# Side-chain edits in a minibinder against a Leptospirillum NifU-domain protein

A phenylalanine on a loop near the target's N terminus stands out as an aromatic ring in a largely acidic stretch. The rest of the site spans a helical face and the edge of a β-sheet. The target is the NIF system FeS cluster assembly NifU C-terminal domain-containing protein from Leptospirillum, and the binder is an 87-residue minibinder. All structures and binding changes described here are computed predictions rather than experimental observations.

Target sequence: MDEIFEEPDTDGSDFIESFYVSLSQIMDPIRCELILSGGDVRLAGVAADGRVIVRLMGSFTRSCEEKREVVSRIEGYLKERDNRVTAVLPVCPRPEETL

Starting design: SPMEKNLRRIFKRIEKAVEAAEKLPNGPYTLMFLFEFPSGNLVALPLNINDSKSPDGFSSIEDAKEYVRELAREGRIELVKIKLIKQ

A model of the two together, with the target as the first chain:
């Protein structure tokens, strides 16, 4: 009752934590590349089935086509470096980012 | 609506966890919220606490809530675990 944070369990939560930490480190090189192009990427979530959720930021989020191409590049990059990755999916951008 | 009622319950738990984590010494921390779909699939949502320099995860509770709302549109979710992770 007093524990707002549930006790750690060795079930799926350890897998998810390890997955997130690994991907967070792997993202650094491609994040640097995107920043040079006026954009950015943020790891928004991970799923136990290997889906990686990313939030794209900056100039390339204005076009669905450009966004799709960047997501595809990120997916290929992550799959080469962590075999738990099955897909990369974008979070929907805020409406104002499309002006 | 059942979805909005479920979301309000989830949001209240998120708010309570953030308030508790913000008071902890020796930060910064990341709160990991684990959501489960009816299929059994787990999705983790990381929210950074008192850390303005983290390159990943959400840094705004408002942005995190918006994403939770998007998850709820994909299917009925249950917040099954809240983990505290040290940076």
């Amino acid at each position: 009752m007093d524990e707002i944070f549930e006790e750690p369990d060795t079930d799926g939560s350890d897998f998810i934590e390890s997955f997130y930490v690994s991907l967070s480190q792997i993202m650094d090189p491609i994040r640097c590349e995107l920043i040079l192009s006026g954009g950015d990427v943020r790891l928004a979530g991970v799923a136990a089935d290997g889906r990686v959720i990313v939030r794209l930021m900056g100039s390339f989020t204005r076009s669905c086509e450009e966004k799709r191409e960047v997501v595809s590049r990120i997916e290929g990059y992550l799959k080469e470096r962590d075999n738990r990755v099955t897909a990369v999916l974008p979070v929907c951008p805020r409406p104002e980012e499309t002006l | 609506s059942p979805m909005e009622k479920n979301l309000r319950r989830i949001f209240k738990r998120i708010e309570k966890a953030v308030e508790a984590a913000e008071k902890l010494p020796n930060g910064p921390y990341t709160l990991m919220f684990l959501f489960e779909f009816p299929s059994g699939n787990l999705v983790a949502l990381p929210l950074n606490i008192n850390d303005s320099k983290s390159p990943d995860g959400f840094s705004s509770i408002e942005d995190a809530k918006e994403y939770v709302r998007e998850l709820a549109r994909e299917g009925r979710i249950e917040l099954v675990k809240i983990k505290l992770i040290k940076q």

The binder's second strand pairs with the target's sheet, and the loop that follows reaches target Arg31, Arg42 and Leu43. Every edit is made in the binder, and each mutant is built on and compared with the current lead, the best design up to that point.

## Arginine in place of Ala20

Ala20, in the binder's first helix, rests against target Phe5. Arginine here is predicted to be harmless but no help, so the starting design remains the current lead. The longer side chain keeps the Phe5 contact and reaches target Ile4, which suggests that its aliphatic stem can stand in for alanine's methyl group.

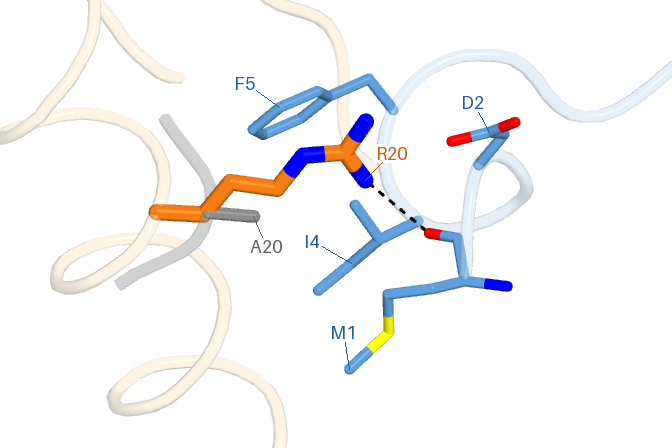
Arginine (orange) in place of binder Ala20 (gray), with target Met1, Asp2, Ile4 and Phe5 in blue. These views use one predicted model apiece and draw its polar contacts as dashes; the text counts only contacts that most of the models share.

## Phenylalanine in place of Ala44

In the second strand, Ala44 touches target Ile16 and pairs through its backbone with target Val46. Phenylalanine leaves predicted binding about the same and is not kept. The ring adds contact with target Glu17 and the pairing survives, while binder Ser54 loses its backbone hydrogen bond to target Arg42. Gains and losses may roughly cancel.

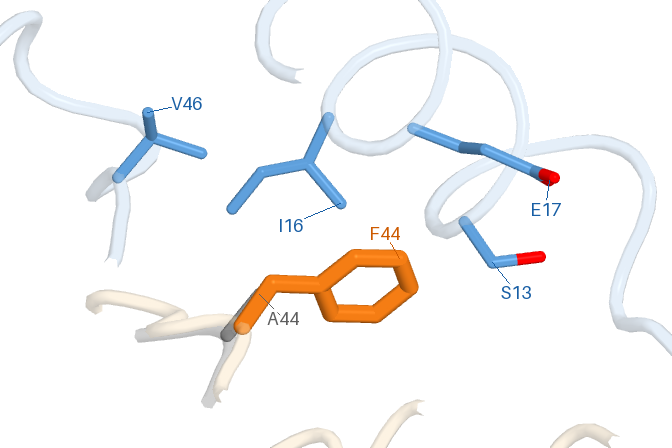
Phenylalanine in place of binder Ala44, with target Ser13, Ile16, Glu17 and Val46.

## Valine in place of Ile82

The backbone of Ile82, in the third strand, hydrogen-bonds to that of target Glu6. The valine mutant is expected to bind about as well as the current lead and is set aside. Valine only grazes target Ile4, Phe5 and Glu6, so the lost hydrogen bond probably contributes little.

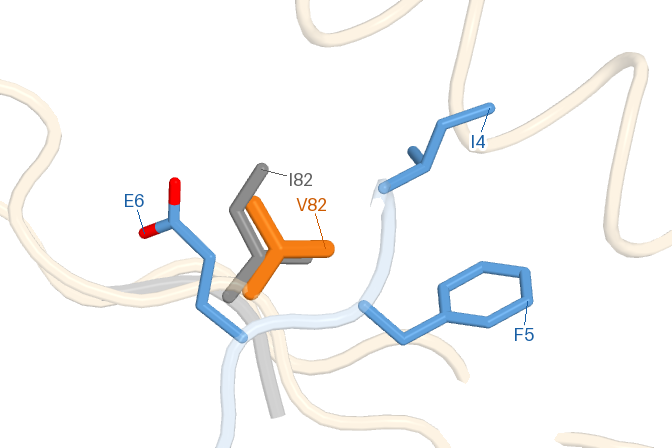
Valine in place of binder Ile82, beside target Ile4, Phe5 and Glu6.

## Phenylalanine in place of Asp56

Asp56, in the loop after the second strand, forms a salt bridge with target Arg31. It also hydrogen-bonds to target Ser24 and to the backbone of target Leu43, against which it lies. With phenylalanine, the binder is predicted to bind more weakly, and the edit is dropped. The mutant cannot be placed reliably on the target. A plausible cause is that a purely hydrocarbon ring replaces none of aspartate's polar bonds.

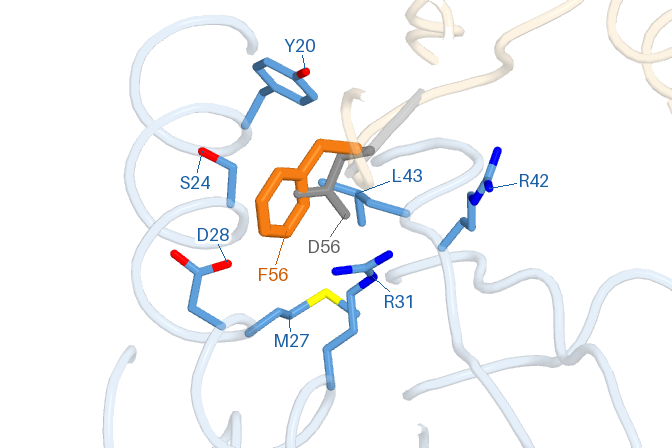
Phenylalanine in place of binder Asp56, with target residues including Ser24, Met27, Arg31 and Leu43.

## Threonine in place of Ser59

Further along the loop, Ser59 makes only glancing contact with target Arg42. Threonine is predicted to be neutral, and the current lead stands. It too merely brushes Arg42, so its extra methyl group seems to find little use. Elsewhere, binder Pro55 gains a backbone hydrogen bond to target Arg31, and binder Ile85 loses contact with target Glu17.

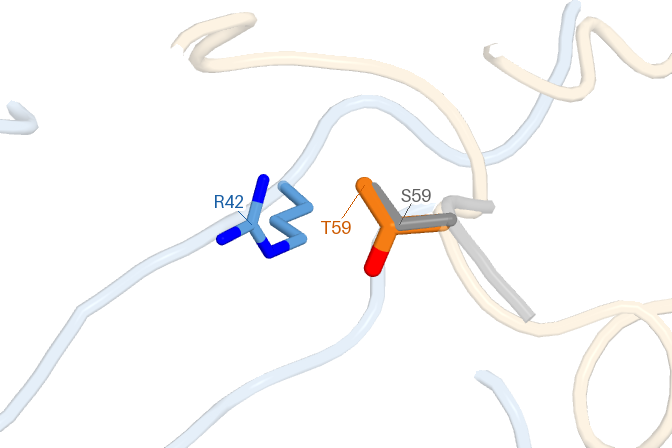
Threonine in place of binder Ser59, near target Arg42.

## Histidine in place of Asp56

This edit puts an imidazole where Asp56 engages target Ser24, Arg31 and Leu43. The mutant is predicted to bind more tightly and becomes the current lead.

His56 hydrogen-bonds to the backbones of target Ser24 and Leu43, and nestles against both and against target Met27. The Arg31 salt bridge disappears, as does one between binder Asp63 and target Arg55, which now meets binder Phe58. Histidine probably suits this spot because it offers a flat packing surface along with the hydrogen bonding that phenylalanine lacks.

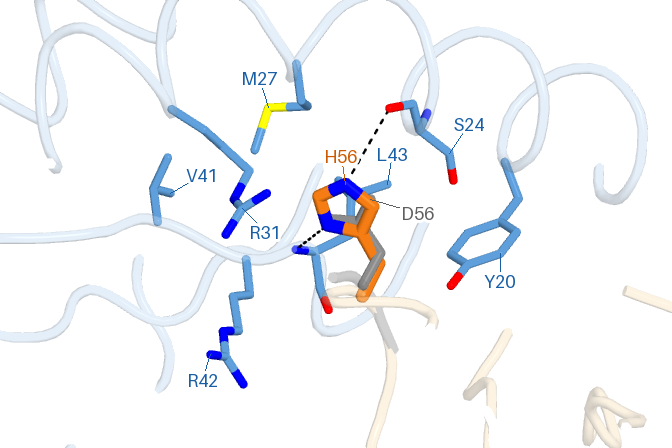
Histidine in place of binder Asp56, with target residues including Ser24, Met27, Arg31 and Leu43.

## Glutamate in place of Gly57

Gly57, next in the loop, makes a main-chain hydrogen bond with target Leu43. Glutamate is predicted to destabilize the complex severely and is rejected. No dependable bound arrangement emerges. There may be no room for a side chain here, or the loop may need backbone angles that only glycine adopts easily.

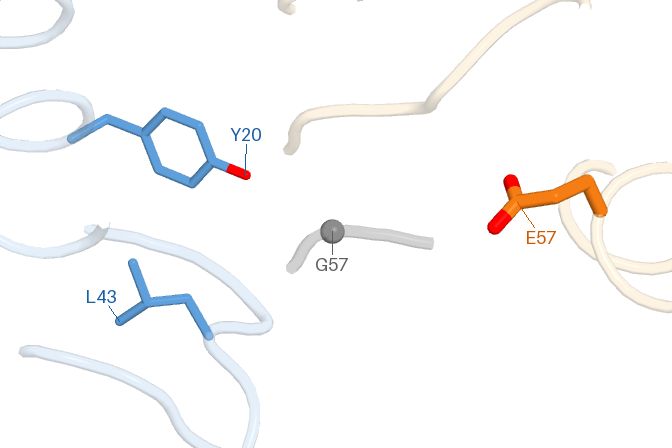
Glutamate in place of binder Gly57, laid onto the earlier design's pose, with target Tyr20 and Leu43.

## Glutamate in place of Leu31

Leu31, in the first strand, lies against target Phe5. Glutamate is expected to hurt binding badly, so leucine stays. The mutant's position on the target is uncertain. Burying a carboxylate beside an aromatic ring is likely to be costly, and the charge could also disturb the binder's own fold.

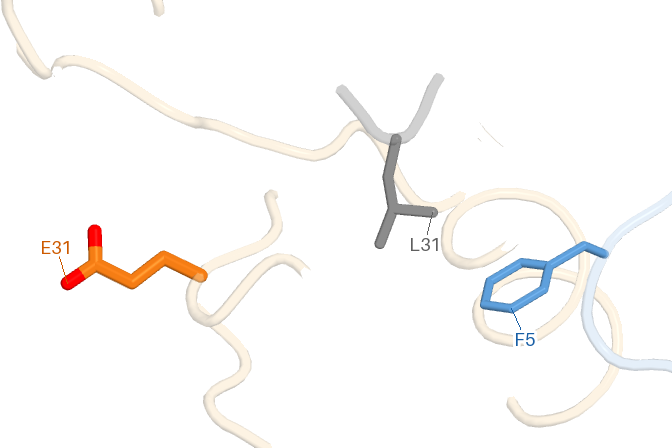
Glutamate in place of binder Leu31, laid onto the earlier design's pose, with target Phe5.

## Isoleucine in place of Val43

Val43, in the second strand, contacts target Ala47. Predicted binding hardly changes with isoleucine, and the edit is not carried forward. The larger side chain also reaches target Ile53, and binder Lys81 gains a hydrogen bond to target Ser13. There appears to be space for another carbon but little reward for filling it.

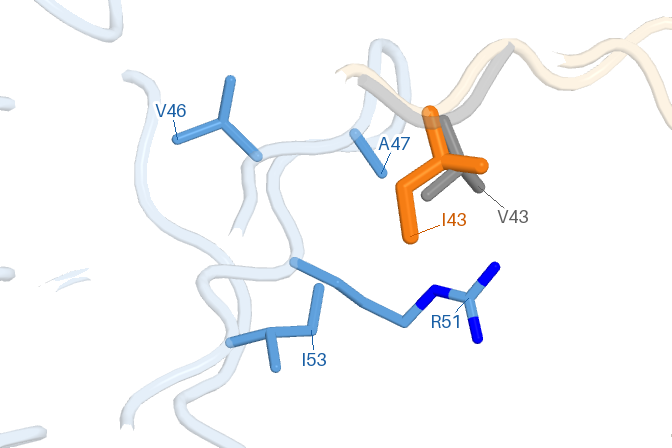
Isoleucine in place of binder Val43, with target Val46, Ala47, Arg51 and Ile53.

## Aspartate in place of Asn50

Asn50 sits in a loop and has no lasting contact with the target. Aspartate is predicted to be harmless, leaving the current lead unchanged. Although binder Lys81 now touches target Glu7, the new carboxylate finds no partner on the target, which probably explains the indifference.

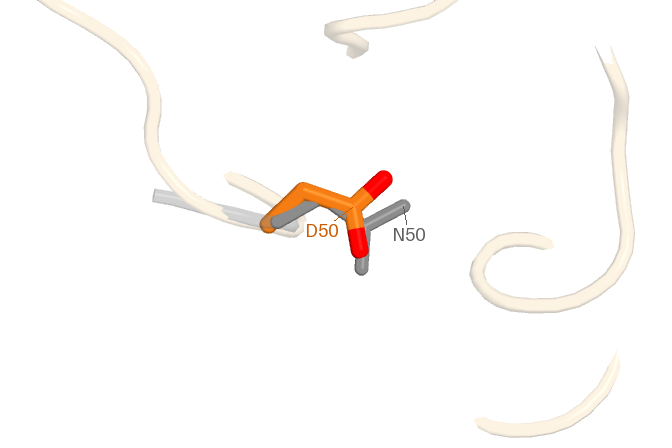
Aspartate in place of binder Asn50, with no target residue close enough to be drawn.

## Methionine in place of Glu70

From the second helix, Glu70 touches target Cys92. Methionine is expected neither to help nor to hurt, and is not adopted. It leans on target Val91 instead, apparently exchanging one peripheral contact for another of similar worth.

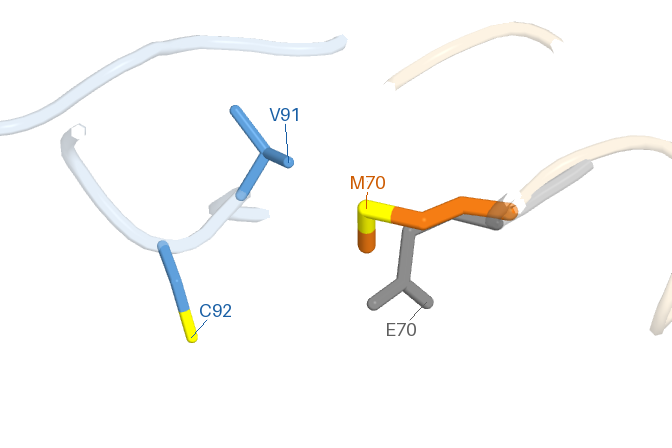
Methionine in place of binder Glu70, beside target Val91 and Cys92.

## Asparagine in place of Ile82

In the current lead, Ile82 only skims target Ile4, Phe5 and Glu6. The asparagine mutant is predicted to bind about equally well, and isoleucine is retained. Asparagine stays at the fringe of Ile4 and Phe5, while binder Ala20 loses contact with that ring. Together with the valine result, this suggests that binding depends little on this side chain.

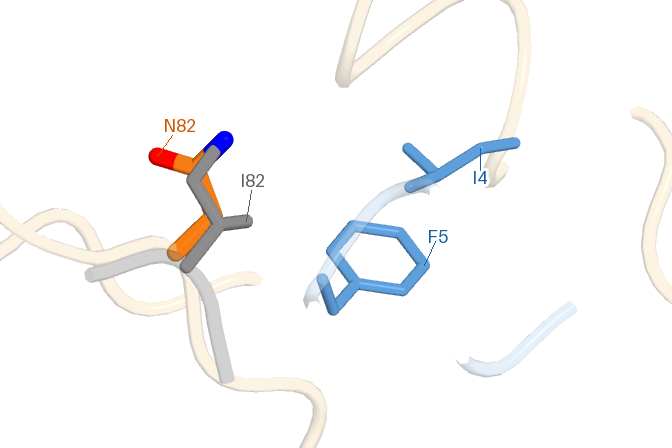
Asparagine in place of binder Ile82, near target Ile4 and Phe5.

## Aspartate in place of Lys83

Lys83, in the third strand, forms a salt bridge with target Glu17. Aspartate is predicted to be very harmful and is discarded. Its carboxylate sits close to that of Glu17, so attraction likely turns into repulsion on a helical face that also carries target Asp14. A contact gained between binder Pro46 and target Ala44 evidently does not compensate.

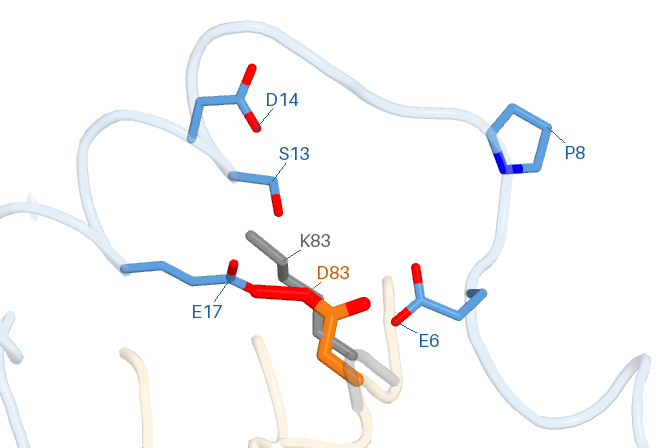
Aspartate in place of binder Lys83, with target residues including Ser13, Asp14 and Glu17.

## Aspartate in place of Glu66

Glu66, in the second helix, touches target Arg94. Aspartate is predicted to be harmless and is not carried forward. The shorter side chain makes no consistent contact with the target, so the Arg94 contact probably matters little.

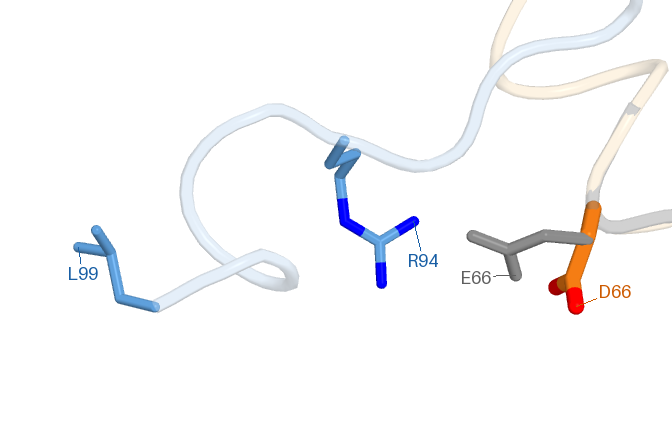
Aspartate in place of binder Glu66, with target Arg94 and Leu99.

## Phenylalanine in place of Met32

Met32, in the first strand, rests on target Tyr20. The phenylalanine mutant is predicted to bind more weakly, so methionine remains. The ring touches target Ile16 and Glu17 as well as Tyr20, and these contacts do not explain the loss. A flexible chain may simply fit this helical surface with less strain.

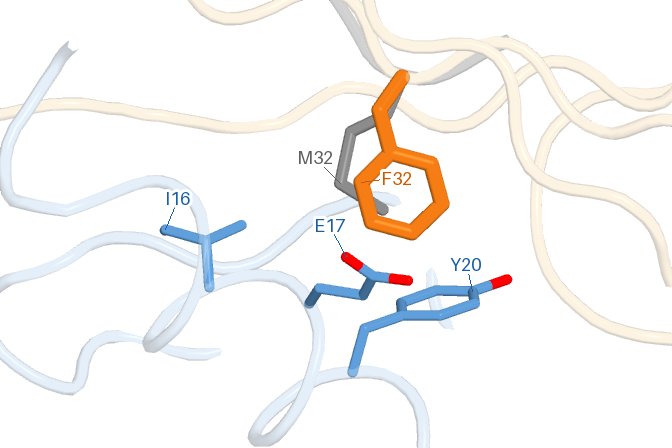
Phenylalanine in place of binder Met32, with target Ile16, Glu17 and Tyr20.

## Tryptophan in place of His56

In the binder's loop, His56 lies among target Ser24, Met27 and Leu43, hydrogen-bonding to the target's backbone. Tryptophan is predicted to destabilize the complex greatly, and histidine is kept. The model settles on no trustworthy binding mode. Indole can donate a hydrogen bond, but it is probably too bulky for a site that accepts aspartate and histidine.

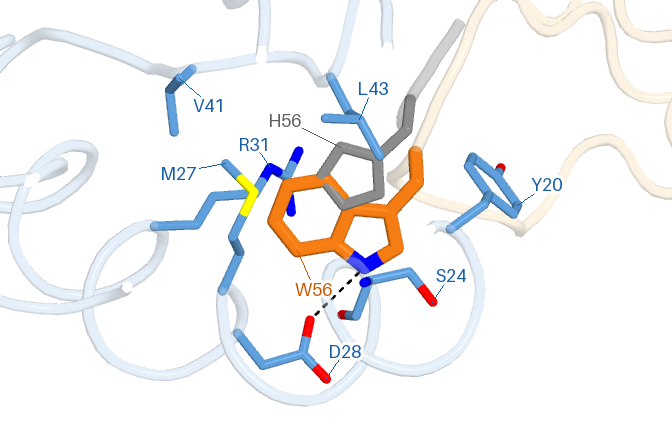
Tryptophan in place of binder His56, with target residues including Ser24, Met27, Arg31 and Leu43.

## Phenylalanine in place of Pro46

Pro46, in the second strand, contacts target Tyr20. Phenylalanine is predicted to stabilize the complex, and this mutant, which also carries His56, becomes the current lead.

Phe46 lies against target Tyr20 and Gly45 and forms a main-chain hydrogen bond with target Ala44, while binder Met32 loses its Tyr20 contact. Proline has no amide hydrogen, so the edit may both extend the strand pairing and give the tyrosine an aromatic partner. This mutant does not separate those effects.

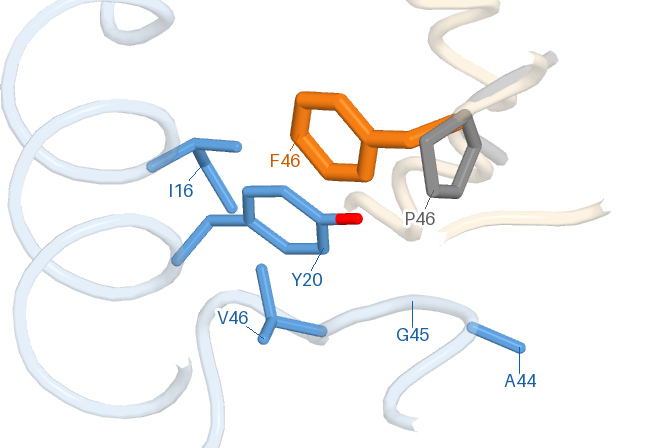
Phenylalanine in place of binder Pro46, with target Ile16, Tyr20, Ala44, Gly45 and Val46.

## Glycine in place of Ala44

In the current lead, binder Ala44 meets the target through backbone pairing with Val46. With glycine, the binder is predicted to bind far more tightly, and the edit joins His56 and Phe46 in the current lead.

The pairing persists, and binder Leu34 and Leu42 now reach target Ile16. Binder His56 loses contact with target Met27, and binder Lys83 packs less against target Glu17. Removing the methyl group may let the sheet settle closer to the target's helix. Because phenylalanine at position 44 is neutral in the starting design, any such advantage may depend on the other edits, particularly nearby Phe46.

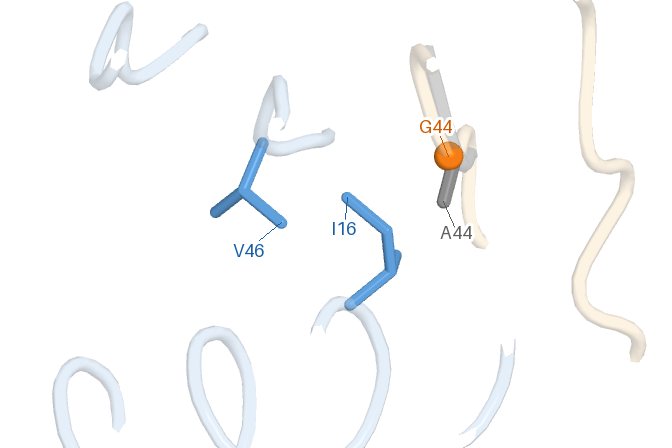
Glycine in place of binder Ala44, with target Ile16 and Val46.

## Tyrosine in place of Gly57

The backbone of Gly57 now hydrogen-bonds to target Tyr20 and Arg55 as well as to the main chain of target Leu43. Tyrosine is expected to hurt greatly and is not kept. It lies along Arg55 and hydrogen-bonds to it, but the bonds to Tyr20 and Leu43 are gone. Binder His56 also loses its Leu43 hydrogen bond, and binder Pro55 parts from target Arg31. Given the glutamate result, adding a side chain here seems to unseat the loop.

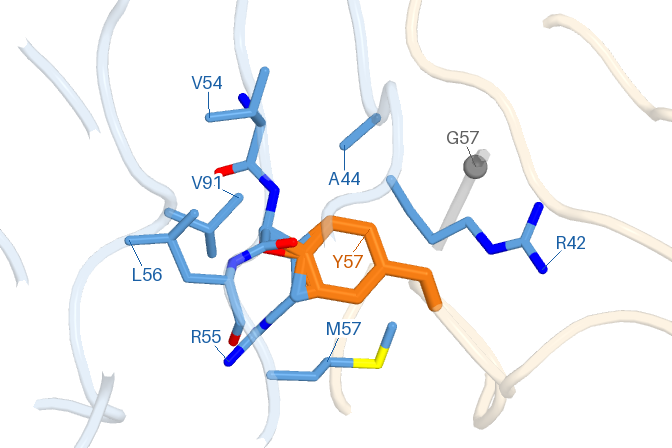
Tyrosine in place of binder Gly57, with the old binder laid onto the new pose and target residues including Arg42, Ala44, Arg55 and Val91.

## The resulting design

The best design overall has glycine in place of Ala44, phenylalanine in place of Pro46 and histidine in place of Asp56. It is predicted to bind far more tightly than the starting design, and its interface is modelled with confidence.

Final sequence: SPMEKNLRRIFKRIEKAVEAAEKLPNGPYTLMFLFEFPSGNLVGLFLNINDSKSPHGFSSIEDAKEYVRELAREGRIELVKIKLIKQ

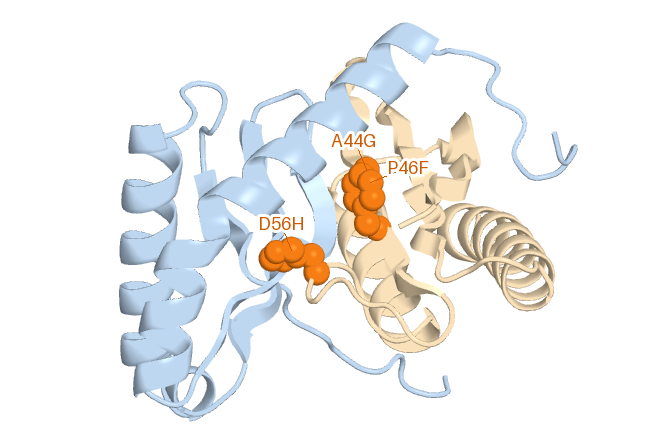
The whole final complex, with the target in pale blue, the binder in pale orange and the side chains that differ from the start as orange spheres.

## What this target wants from a binder

The predictions favor backbone pairing along the target's sheet, with binder Leu42, Gly44, Phe46 and Gly57 meeting target Ala48, Val46, Ala44 and Leu43, respectively. On the binder, position 46 does better with phenylalanine than with proline, and in that setting position 44 does better with glycine than with alanine, with surrounding hydrophobic side chains covering target Ile16 and Tyr20. The loop favors a compact, hydrogen-bonding ring at position 56, followed by glycine. Position 31 appears to need a nonpolar side chain against target Phe5, and position 83 a positive one facing target Glu17.

The predictions disfavor acidic residues at binder positions 31 and 83, phenylalanine or tryptophan at 56, glutamate or tyrosine at 57, and phenylalanine at 32. The edits tried at positions 20, 43, 50, 59, 66, 70 and 82 make little predicted difference, even where they add contacts.